# Ranking minibinder variants against an Activator of Hsp90 ATPase homologue

The target was the Activator of Hsp90 ATPase homologue 1/2-like C-terminal domain-containing protein from Micrococcaceae.

Target sequence: MDVIFSHAAPSEDDDRGGEGLPAHIHSVLVPVHADQAFEGFTDYLHLWWPLGVYSHFGSGSHISFSQGQMIEESEDGDQHLWGEIIDFEMSQRIVINFSLGMESAPSTRLEFTFAEAGTGTEVGLRHEGWARGSAGKAQYERYERWGEVIEYYARFMGAQL

Starting minibinder: MNVRGPELESSPRNIRLTFLLDGDVVVLYWRKVKGKEATVEAIRLKDFKGKKISEEKFWELLNYIMSNEDVKEV

Binding was never measured, and all the structures and outcomes here are computed predictions.

Round 1. The binder mutation R31→P was expected to reduce affinity sharply relative to the starting design, the first reference. From strand 3, arginine had rested against target H62, formed a salt bridge with E73 and hydrogen-bonded to the backbone of E73 and S74. The mutant could not be placed reliably on the target. Proline cannot supply those bonds and may also have distorted the strand.

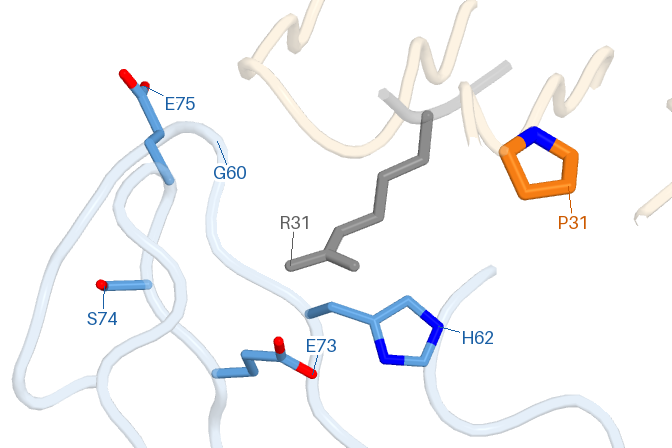
R31→P near target H62, E73 and S74, with the old side chain gray, the new one orange and target residues blue. Here and below, any dashes link polar atoms that lie close in one sampled model; the text follows the consensus of the predictions, so the two can differ.

Round 2. With E41→M in strand 4, predicted affinity decreased. Methionine met target Y44 but gave up glutamate's hydrogen bond to H46, while binder I43 lost touch with target L47. The new nonpolar contact apparently did not repay those losses.

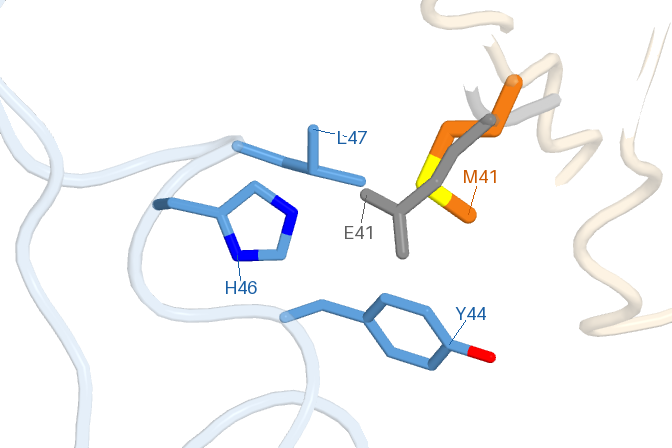
E41→M beside target Y44, H46 and L47.

Round 3. The loop mutation P12→G was predicted to be harmless. Proline and glycine both only grazed target E75, suggesting that this side chain contributed little. The reference stayed unchanged.

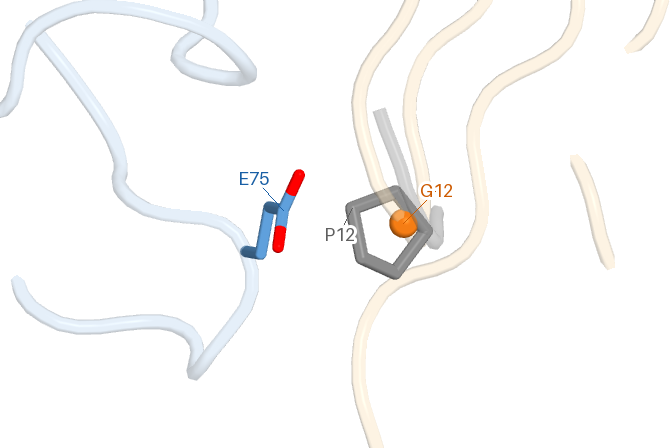
P12→G near target E75.

Round 4. N14→F, in strand 2, was expected to enhance affinity. Asparagine had touched target G60 and hydrogen-bonded to its backbone. Phenylalanine gave up the bond but lay against both G60 and L51, and binder K34 gained a backbone-to-backbone hydrogen bond with target E75. Covering more of the target's loop surface may have helped. This variant became the reference.

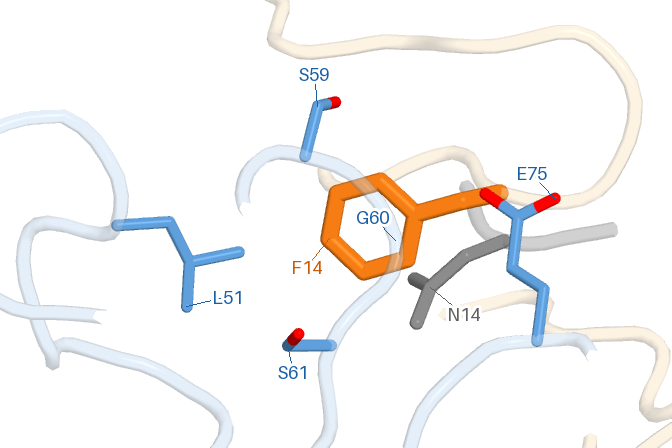
N14→F with target L51, G60 and E75.

Round 5. The modelled interface deteriorated badly with R16→S in strand 2. Arginine had lain along target L47 and hydrogen-bonded to the backbone of H46 and W49. Serine, probably too short to reach, made no lasting contact. Binder F14 also lost target L51, and binder Y29 lost its hydrogen bond to target H62.

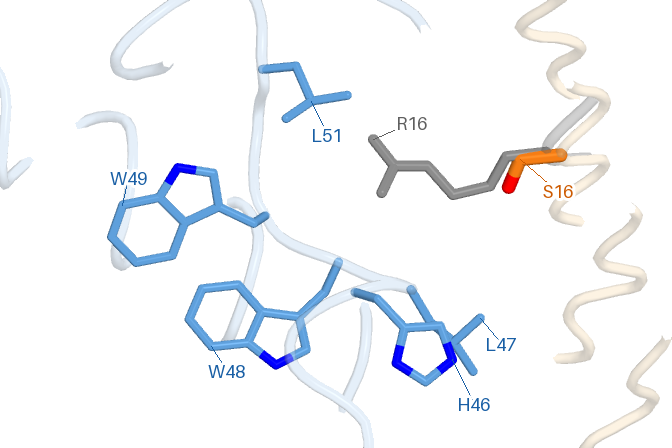
R16→S facing target H46, L47 and W49.

Round 6. The loop mutation F48→G gave what was expected to be a stronger binder. Phenylalanine had pressed against target Q36, E39 and M157, whereas glycine only skimmed Q36, E39 and Y44. The contacts do not explain the gain, though glycine may have eased crowding or backbone strain. G48 joined F14 in the reference.

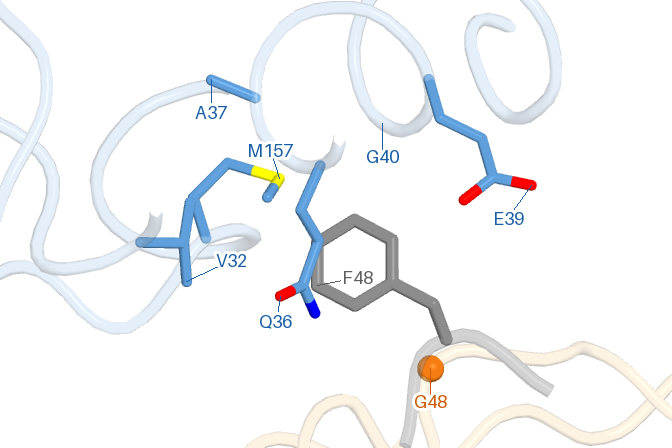
F48→G near target Q36, E39 and M157.

Round 7. Predicted affinity held about steady with K36→R. Either positive side chain formed a salt bridge from this binder loop to target E73, so the charge seemed to matter more than its carrier. Lysine was retained.

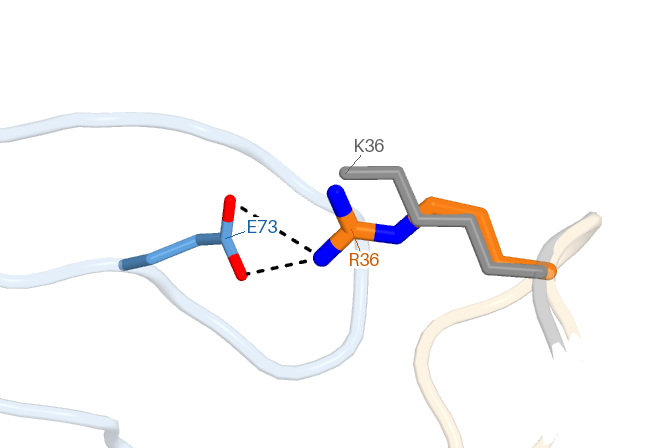
K36→R beside target E73.

Round 8. G48→A was predicted to be harmful. Alanine still brushed target Q36 and E39 but lost the faint contact with Y44. Since glycine outranked both alanine and phenylalanine, the loop may prefer a shape that is easier to adopt without a side chain.

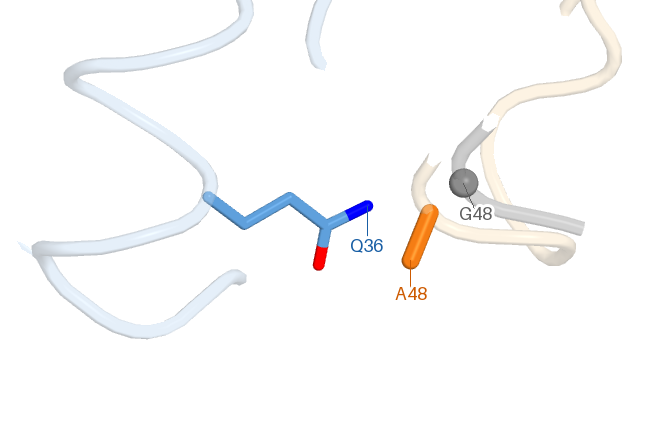
G48→A near target Q36.

Round 9. R16→I decreased predicted affinity steeply. Isoleucine scarcely reached target H46 and L47 and could not replace arginine's bonds to the target backbone. Binder L45 gained contact with target F156, but binder V27 and I43 lost target F156 and L47, respectively. Together with serine, this suggested that the position needs both reach and hydrogen-bond donors.

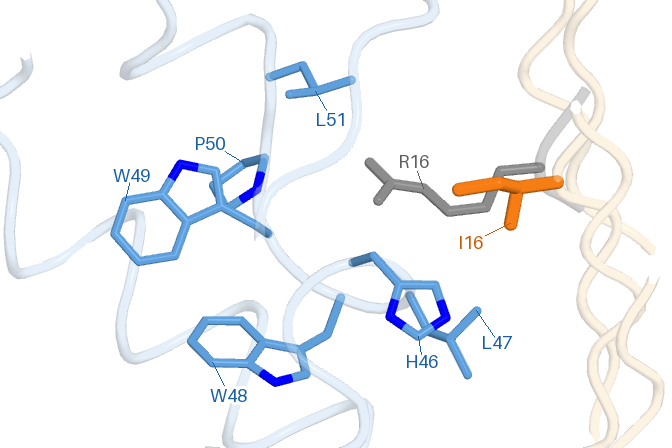
R16→I facing target H46, L47 and W49.

Round 10. The V27→I variant was expected to be a much weaker binder. Both side chains sat on strand 3 against target L47 and F156, so the contacts offer no clear explanation. One possibility is that the space was too snug for an extra carbon.

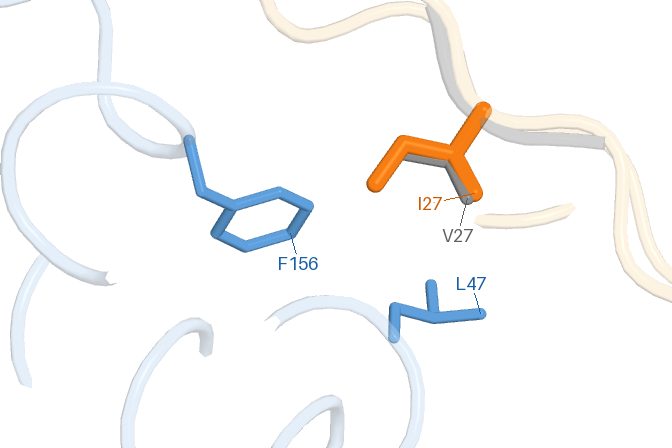
V27→I with target L47 and F156.

Round 11. R31→Y was predicted to be very harmful. Tyrosine preserved the contact with target H62 and the bonds to the backbone of E73 and S74, and also touched S61. Binder V33 gained contact with target E73. However, the salt bridge from position 31 to E73 disappeared, as did that from binder R13 to target E75, pointing to a need for positive charge beside this acidic stretch.

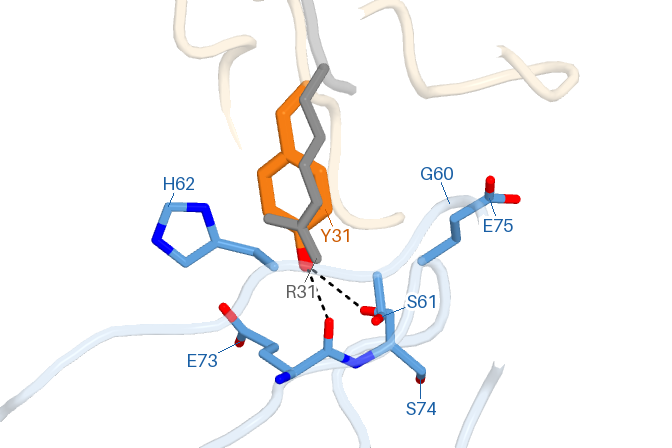
R31→Y among target S61, H62, E73 and S74.

Round 12. With R31→H, the modelled interface deteriorated severely. Histidine touched target S61 and H62 and kept the reference's bond to the G60 backbone, but lost the links to E73 and S74. Among other shifts, binder R13 lost its salt bridge to target D76, and new contacts by binder R16, E41 and L45 did not compensate. Histidine was probably too short and too weakly charged to stand in for arginine.

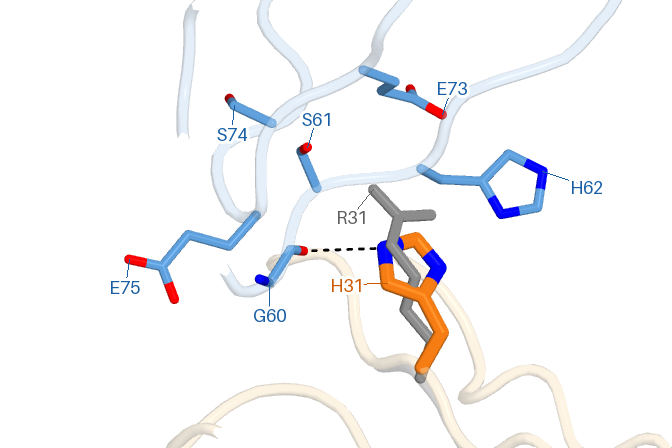
R31→H among target G60, S61, H62 and E73.

Round 13. F14→V was expected to reduce affinity greatly. Valine still met target G60 but no longer reached L51. Binder R13 lost its salt bridge to target E75, and binder R31 its bond to the target G60 backbone. Gains elsewhere, including a salt bridge from binder K49 to target E39, apparently could not make up for losing the broad ring.

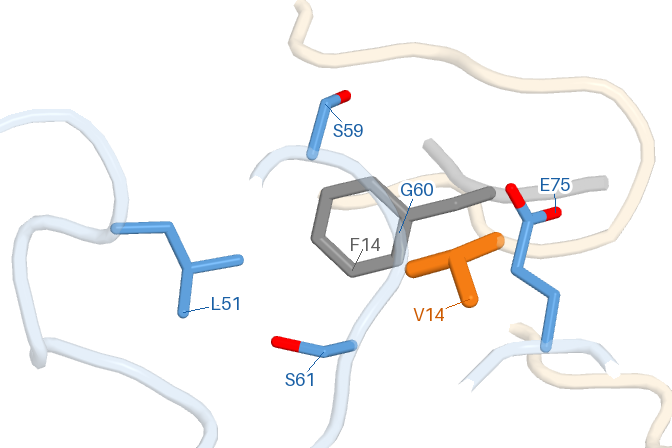
F14→V with target L51, G60 and E75.

Round 14. Predicted affinity decreased with F14→K. Lysine touched target G60 and hydrogen-bonded to the S61 backbone, but missed L51. As with valine, binder K49 gained a salt bridge while R13 and R31 suffered the same losses. Lysine's length and hydrogen bond may explain why the setback was smaller than valine's.

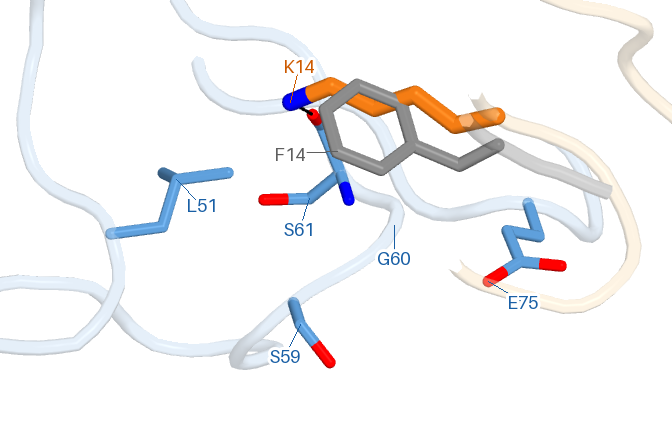
F14→K with target L51, G60 and S61.

Round 15. The modelled interface improved greatly with G50→L in strand 5. Glycine had offered a backbone hydrogen bond to target Y44. Leucine's backbone bonded to Q36 instead, and its side chain nestled among target E39, Y44, F156 and M157. Binder E41 and L45 gained contacts with target Y44 and V32, respectively, although binder F14 lost target L51. Filling a largely hydrophobic patch on the target's helices probably drove the gain, and L50 entered the reference.

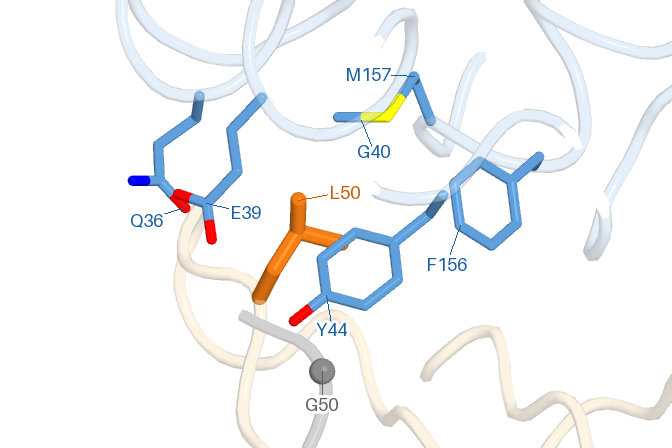
G50→L near target Q36, Y44, F156 and M157, with the old binder laid onto the new pose.

Round 16. Applied to the updated reference, K36→R was predicted to be harmless. Both residues again formed the salt bridge to target E73, and lysine stayed.

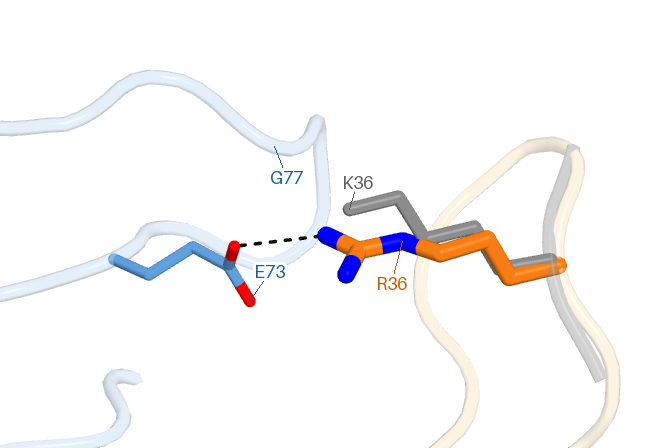
K36→R near target E73 and G77.

Round 17. K52→R, in strand 5, left predicted affinity essentially unchanged. Lysine had only brushed target Y44, while arginine leaned on it and hydrogen-bonded to it. The added contact brought no evident benefit, so the mutation was not kept.

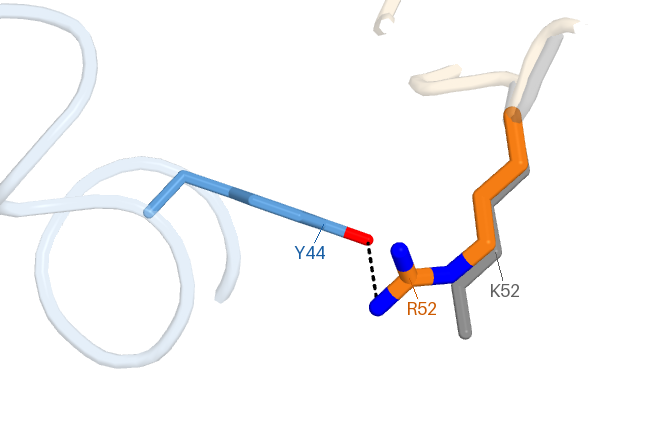
K52→R beside target Y44.

The best design overall carried N14→F, F48→G and G50→L. Its interface was modelled with confidence, and it was expected to be a much stronger binder than the start.

Final minibinder: MNVRGPELESSPRFIRLTFLLDGDVVVLYWRKVKGKEATVEAIRLKDGKLKKISEEKFWELLNYIMSNEDVKEV

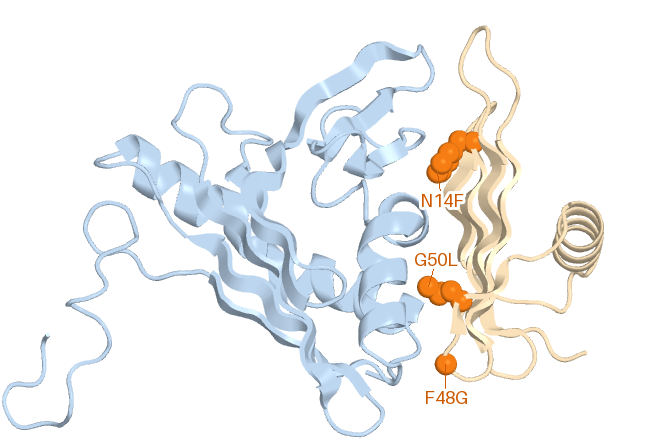
The final complex, with the target pale blue, the binder pale orange and side chains that differ from the start as orange spheres.

Against this target, the predictions favor arginine at binder positions 16 and 31. R16 reached the target backbone at H46 and W49, while R31 combined bonds to the target backbone with a salt bridge to E73. Every replacement tried at either position was predicted to be very harmful. Glutamate at binder position 41, bonded to target H46, was preferred over methionine.

On the nonpolar side, the predictions favor a careful match of size: leucine at binder position 50 against target Y44, F156 and M157, and valine rather than isoleucine at 27 against target L47 and F156. Phenylalanine was the best residue tried at binder position 14, over target G60, although its L51 contact did not persist. Binder position 48 did best as glycine, while 12 accepted proline or glycine, and 36 and 52 accepted lysine or arginine. The changes to avoid are shortening or neutralizing the key arginines, removing the ring at 14, and adding bulk at 27 or 48.